Mutating a minibinder against an L,D-transpeptidase

The site on the Lactococcus lactis L,D-transpeptidase posed a mixed chemical problem. Aromatic and aliphatic side chains lay beside serines, glutamates and exposed backbone, so a binder had to cover nonpolar surface while replacing the hydrogen bonds that buried polar groups lose to water. All structures and binding effects described here were computed rather than measured.

Target sequence: MKKIITVGCMALTIFSLSSCSSTTVAPNSSKTEKSTTGKMQAKKENTTPKMREKKNEYWKLSSELRSYPDLTKFSNMSLEVSISKNITYLKSNNKTIYTFYSSAGVDNTTPTGTFAIQAETSPSFYNSGEGEGANYAVSWLEHGVYLFHSVPTDSNGNYIVSEAKKLGKSPASHGCVRLSVSDSNWLYKQALSGSLPVGTPVIINQ

Starting 78-residue minibinder: MSAEPLSGDPDELRRAARAEFRRRNPGIPEEDLDELVDIFIEQYDAALAAGDTNPVLTFYRIIFKIARAYAAELEARQ

A model of the two together, with the target as the first chain:
């Protein structure tokens, strides 16, 4: 009797194959230099963005208090996720232009390295295997397996408040990068319009 | 690239899954490949019945889960 595969019997939670990155990447969170010095953006005295306090229903709202940038005015964009800081940076020419609270995966379930925005998007989804869904999904690895998306929803599409309150405070997912409702909706719209193009780098750091 | 929207044709779904498993493991024995496709169909159908939405996302999520489990099984065989 050949027994080749037991995958169908593996509805158990015993498999945690989360050790993914075999390389240590030097942390490079330091402020990198400005873009090419044109007469581009006015040299704004910009130190730390004014972030919304993580109180009340902050997870529904924009992470910064200022308006979202108009991406048609920027070039060479990238997204940089810090798993440990629970922050995702939107950058142009290596300069941060917007900052999101985020929550990536627990137990090293979010792969580190350099990836890219992919074409797969969804206004919403539900994953019965995890008992959660989300809104405003944008893929960056494995054609929709690894997403940016909202804080999670239940099977009725209602936000799960206990999970939403973890946003920007700790890793919380099984690999995807959770964003606020507003931030994920905005990012999703930028992906749909092409203002955030397919191929935009997504860099994931610890 | 994104797979085209799945038509609901069971044969097309099986062909798409087979192609994806072979792409991930080009040397996969045909016997293993046949078994992975059967497991995929069962889990994909169960996921849709359980309320999973967006067929393309569901397709790749199930493929990925099965492919990871298969890789772990191969590692354990050594």
């Amino acid at each position: 009797m050949k027994k080749i595969i037991t995958v169908g019997c593996m509805a158990l939670t015993i498999f945690s194959l989360s050790s993914c990155s075999s390389t240590t990447v030097a942390p490079n969170s330091s402020k990198t230099e400005k873009s090419t010095t044109g007469k581009m953006q006015a040299k704004k005295e910009n130190t730390t963005p004014k972030m919304r306090e993580k109180k009340n229903e902050y997870w529904k709202l924009s992470s910064e208090l200022r308006s979202y940038p108009d991406l048609t005015k920027f070039s060479n964009m990238s997204l940089e996720v810090s798993i440990s800081k629970n922050i995702t940076y939107l950058k142009s020419n290596n300069k941060t232009i917007y900052t999101f609270y985020s929550s990536a995966g627990v137990d090293n379930t979010t792969p580190t390295g350099t990836f890219a925005i992919q074409a797969e998007t969804s206004p919403s989804f539900y994953n019965s295997g995890e008992g959660e869904g989300a809104n405003y999904a944008v893929s960056w690895l494995e054609h929709g397996v690894y997403l940016f998306h909202s804080v999670p929803t239940d099977s009725n599409g209602n936000y799960i408040v206990s999970e939403a309150k973890k946003l920007g405070k700790s890793p919380a997912s099984h690999g995807c990068v959770r964003l606020s409702v507003s931030d994920s909706n905005w990012l999703y719209k930028q992906a749909l319009s092409g203002s955030l193009p397919v191929g935009t780098p997504v860099i994931i750091n610890q | 690239m994104s797979a085209e929207p799945l038509s609901g044709d069971p044969d097309e779904l099986r062909r798409a899954a087979r192609a994806e498993f072979r792409r991930r493991n080009p040397g996969i024995p045909e016997e293993d490949l046949d078994e992975l496709v059967d497991i995929f169909i069962e889990q994909y159908d169960a996921a849709l019945a359980a309320g999973d939405t967006n067929p393309v996302l569901t397709f790749y999520r199930i493929i990925f889960k099965i492919a990871r489990a298969y890789a772990a099984e191969l590692e354990a065989r050594q």

Each candidate was made from, and compared with, the best design so far, called the parent. Residues belong to the binder unless assigned to the target.

The first candidate was D32V+L36F+F64A. D32 and L36 had rested on target I4 and I5, respectively, and F64, in helix 3, on target E142, V145 and Y146. The predicted effect was strongly negative. The binder shifted, F36 met target M10, and A64 only grazed the surface, suggesting that alanine covered too little.

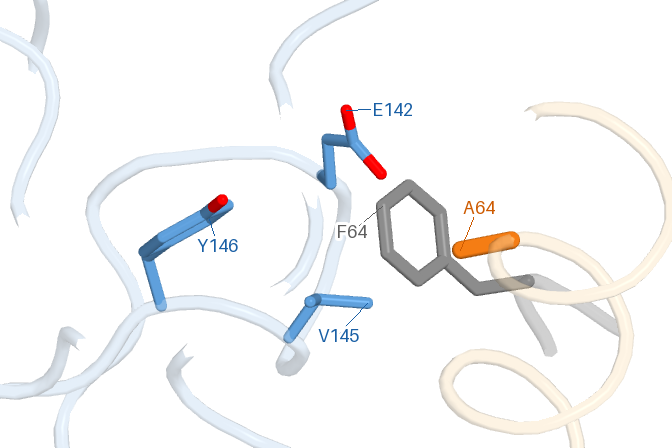
F64A beside target E142, V145 and Y146, with the old side chain gray, the new orange and target residues blue. Dashes in these pictures mark polar contacts in a single prediction; only those that persist from model to model count as bonds in the text.

In E31Q+L36Y+L57F, the helix 2 residues had lain near target I4 and I5, and L57, in helix 3, against target F125 and G144. This candidate was predicted to bind far better and became the parent. F57 kept leucine's partners and added target E120, T121, S122, A137 and L147. Since Q31 and Y36 made little or no contact, the broader ring probably supplied the gain, although it was never tested alone.

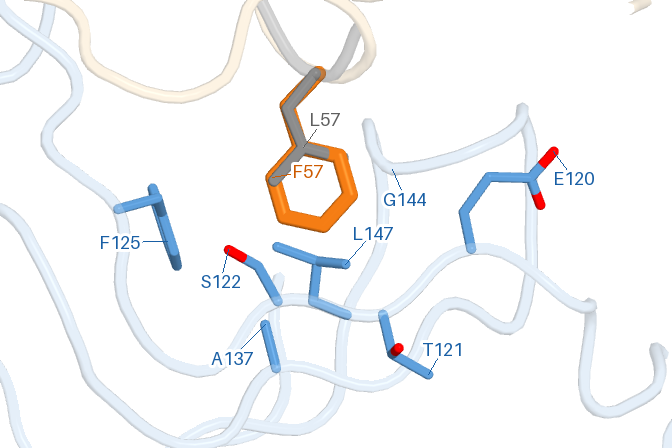
L57F among target S122, F125, A137, G144 and L147.

D52M+N54T+V56R replaced loop residues hydrogen-bonded to target S128 and S122, and a valine grazing target E120 and H143. Predicted binding was far worse. No reliable placement emerged, possibly because the loop's polar anchors were disrupted.

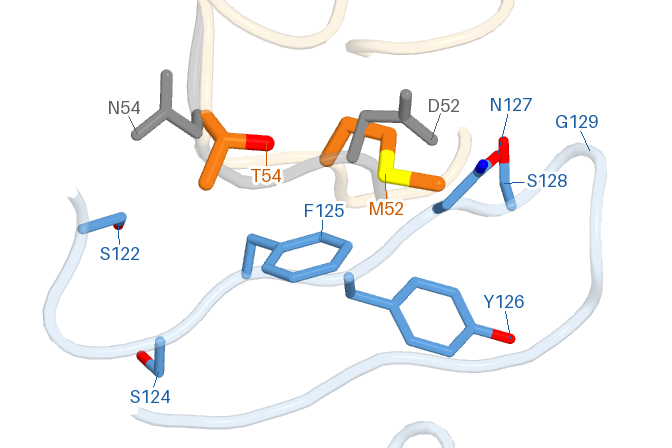
D52M+N54T overlaid on the parent's pose, near target S122 and S128.

A47N+Y60L+A69M changed an alanine near target S128, a tyrosine against target H143, and an alanine without steady contact. The predicted effect was sharply negative. L60 still met target H143, but the binder moved and D52 came away from target N127; the responsible mutation was unclear.

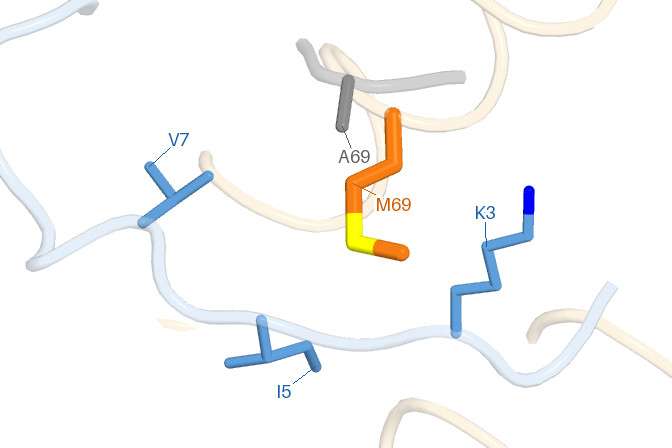
A69M with target K3, I5 and V7.

In E35Y+N54H+E73Y, the glutamates had brushed the target's N-terminal segment, while N54 had bonded to target S122. The candidate was predicted to bind worse. In a shifted pose, Y35 lay against target K2, but H54 lacked the hydrogen bond, a plausible cost.

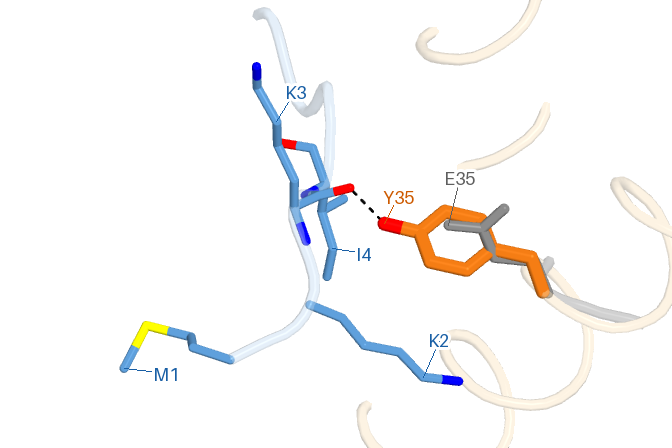
E35Y near target M1 and K2.

V56N+Y60T+Y70V altered helix 3, where V56 had grazed target E120 and H143, Y60 had covered that histidine, and Y70 had touched target I4. Predicted binding was essentially unchanged, and the parent stayed. T60 contacted target H143 and hydrogen-bonded to its backbone, perhaps compensating for the missing ring.

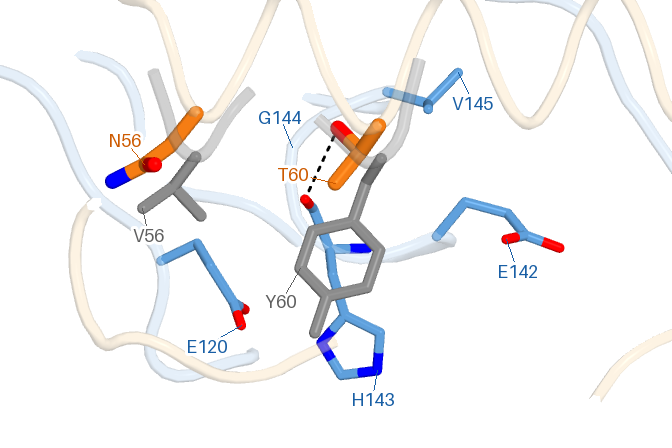
V56N+Y60T near target E120 and H143.

Before D52N+T53M+Y70W, D52 had bonded to target S128, T53 to the backbone of target Y126, and Y70 had rested on target I4. A large negative effect was predicted. N52 preserved its bonds, but the binder shifted, W70 lost contact, and M53 touched target Y126 without hydrogen bonding. The lost backbone pairing seemed the likeliest cause.

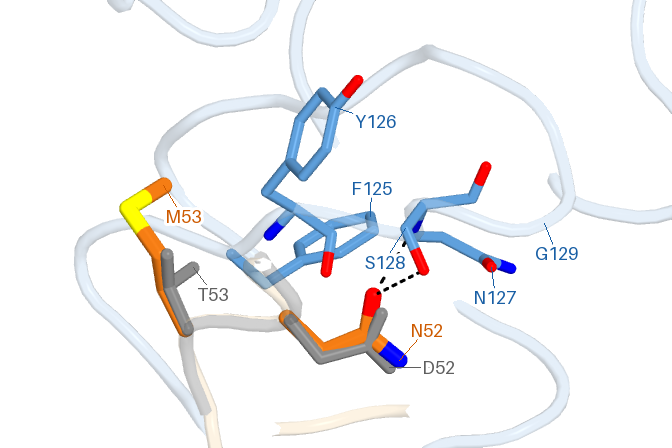
D52N+T53M near target Y126 and S128, with the parent overlaid on the new pose.

A47L+N54Y+F64Q replaced residues that had, in turn, grazed target S128, bonded to target S122, and covered target E142, V145 and Y146. It was predicted to bind much worse. Y54 bonded instead to the backbone of target T121, and Q64 made only glancing contact. The bulky tyrosine may have driven the accompanying shift in pose.

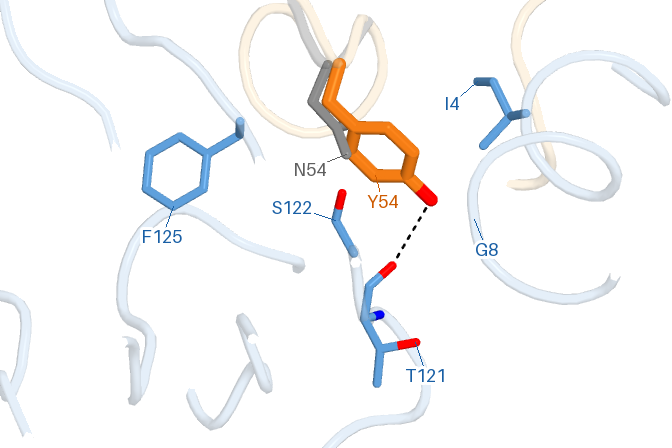
N54Y near target T121 and S122, with the parent overlaid on the new pose.

In S7P+Y44F+F64V, only F64 had held steady contacts, again with target E142, V145 and Y146. The predicted effect was positive, making this the new parent. V64 retained target E142, and R68 gained a hydrogen bond to target Y146. Valine may have freed space while keeping packing that alanine and glutamine lacked, though P7 and F44 could have helped indirectly.

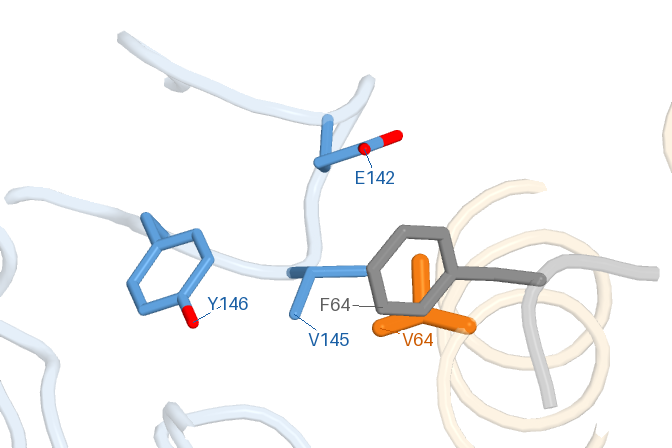
F64V beside target E142, V145 and Y146.

I39A+F57Y+K65G changed a noncontacting isoleucine, the ring against target F125 and L147, and a lysine lying on target I14 and F15. Predicted binding worsened. Y57 kept the ring's contacts and bonded to the backbone of target E120, whereas G65 lost lysine's partners. Glycine may also have destabilized helix 3.

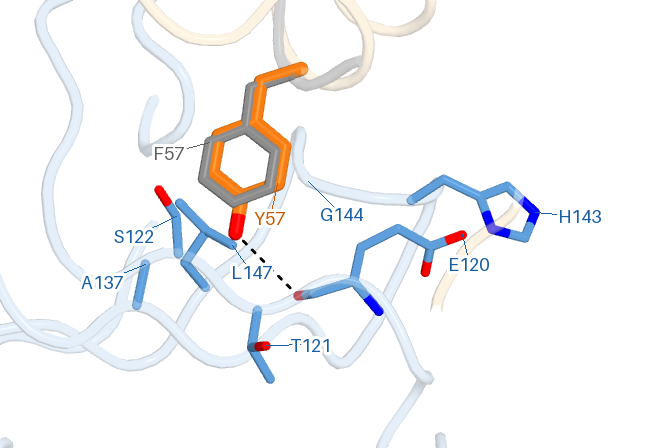
F57Y among target E120, S122, A137 and L147.

F57M+R61I+K65W replaced the same ring and lysine, together with the arginine against target N127. The predicted effect was strongly negative. The complex could not be modelled confidently, so a poorer fit along helix 3 remained conjecture.

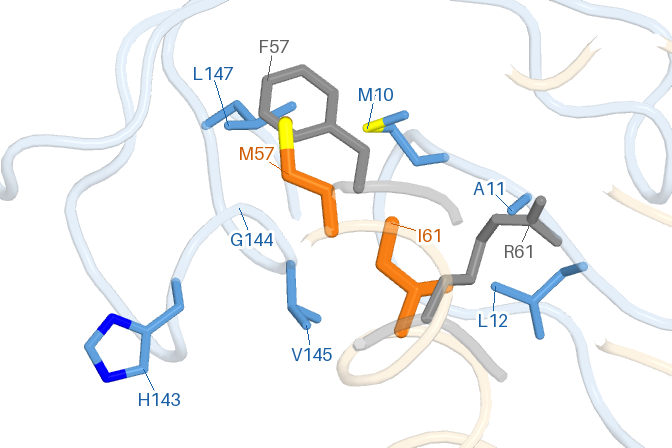
F57M+R61I overlaid on the parent's pose, near target G144, V145 and L147.

In Y36I+D52S+K65H, Y36 had lacked a steady partner, D52 had bonded to target S128, and K65 had covered target I14 and F15. The candidate was predicted to bind worse. S52 kept the bonds, but H65 merely brushed target L12 and I14, and A3 left target A119, suggesting a cost in nonpolar packing.

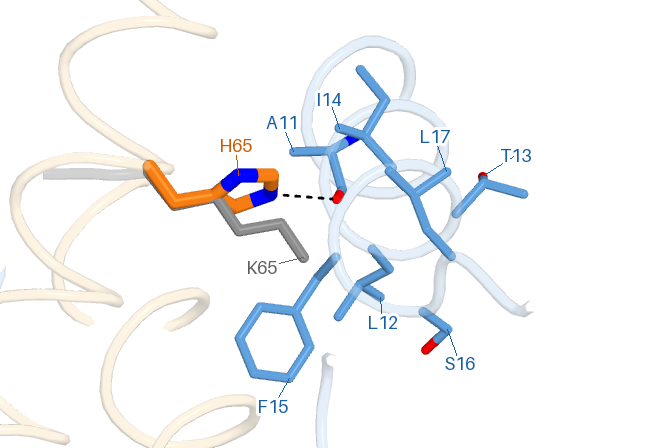
K65H near target L12, I14 and F15.

R24K+Y36F+K65R conservatively exchanged the helix 1 arginine paired with target E142, along with the same Y36 and K65. The predicted effect was neutral, leaving the parent in place. K24 maintained the salt bridge, F36 reached target I4, and R65 moved onto target L17, apparently an even trade.

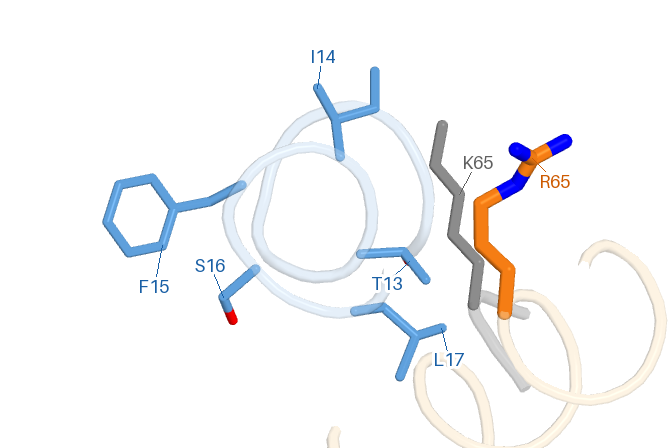
K65R near target I14, F15 and L17.

Y60Q+V64E+E73F removed side chains resting on target H143 and E142, and an unengaged glutamate. Binding was predicted to be far worse, and no dependable pose was found. Repulsion between E64 and target E142 was one plausible reason.

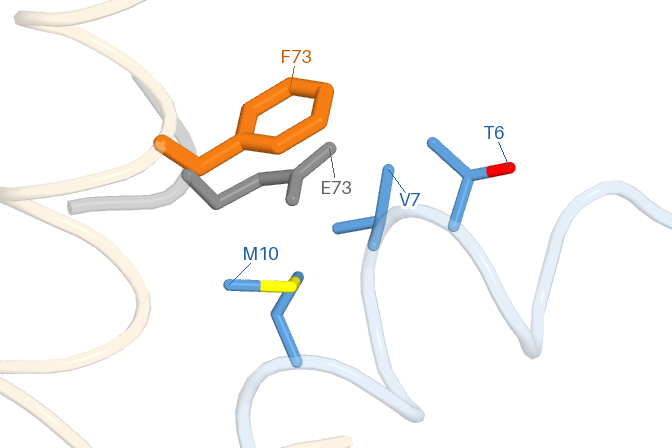
E73F overlaid on the parent's pose, near target T6, V7 and M10.

Of the residues changed in A3E+Y36L+I62V, only A3 had steadily touched the target, at A119 and E120. Predicted binding stayed about level, and the parent was kept. E3 just skimmed target T121, implying that alanine's contacts were dispensable.

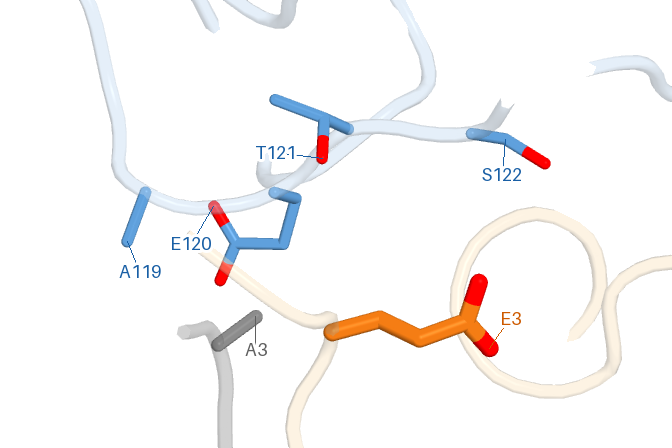
A3E near target A119, E120 and T121.

E35I+Q43F+R61K altered noncontacting helix 2 positions and the arginine on target N127. It was predicted to bind far worse. I35 reached target K3 and V7, F43 met target A11, I14 and F15, and K61 bonded to target N127. The pose shifted, so the added hydrophobic surface may have drawn the binder into a poorer arrangement.

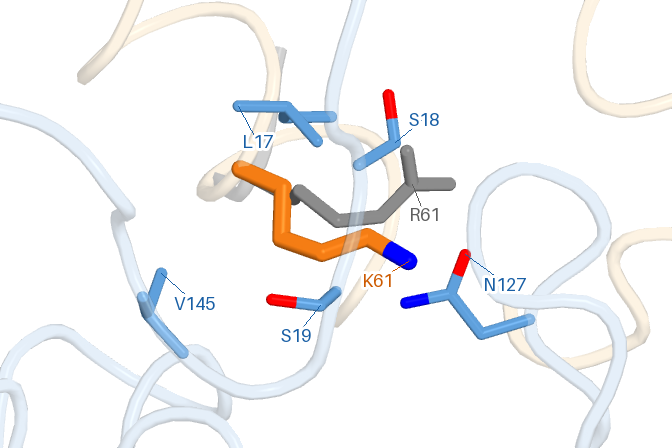
R61K near target S19 and N127.

In I39K+K65L+E73A, only K65 had held steady partners, target I14 and F15. No appreciable change was predicted, and the mutations were not retained. L65 only grazed target I14, L17 and S18, suggesting that lost packing alone did not explain the glycine and histidine candidates.

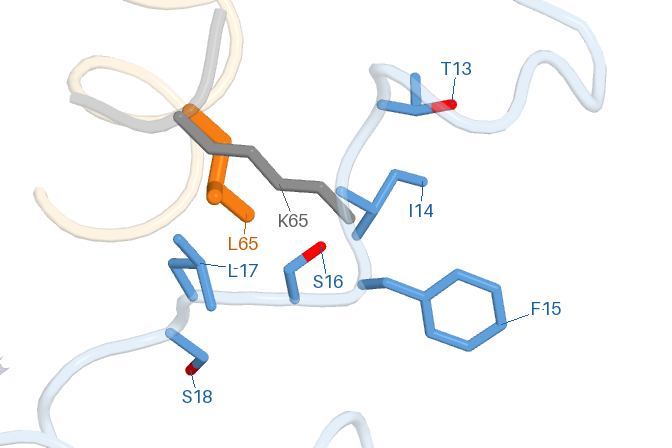
K65L near target I14, L17 and S18.

The best design overall carried S7P+E31Q+L36Y+Y44F+L57F+F64V. Its interface was modelled confidently, and it was predicted to bind far better than the start.

Final sequence: MSAEPLPGDPDELRRAARAEFRRRNPGIPEQDLDEYVDIFIEQFDAALAAGDTNPVFTFYRIIVKIARAYAAELEARQ

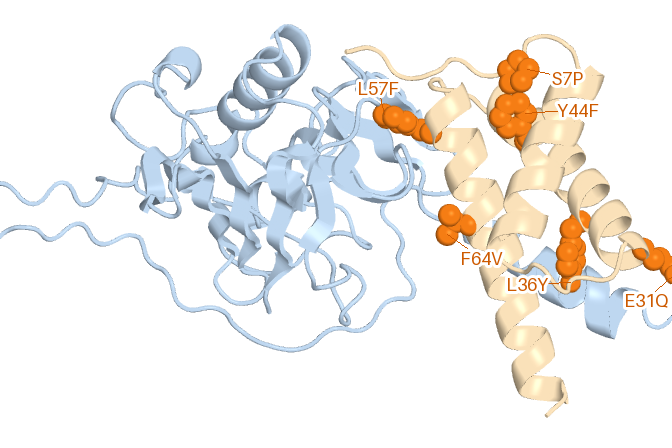
The final complex, with the target pale blue, the binder pale orange and mutated side chains as orange spheres.

Because mutations came in groups, preferences at single positions remained inferences. The predictions favored phenylalanine at binder position 57, against target F125, A137, G144 and L147, and a compact nonpolar valine at 64, with R68 bonding to target Y146. They also favored small polar residues at 52 to 54, hydrogen-bonded to target S128, Y126 and S122. Either arginine or lysine at 24 paired with target E142, tyrosine or threonine at 60 suited target H143, and 65 tolerated the helix-forming lysine, arginine and leucine. The predictions argued against bulky residues in the binding loop, alanine or polar residues at 64, glycine or aromatic rings at 65, and extra hydrophobic bulk at 35 and 43.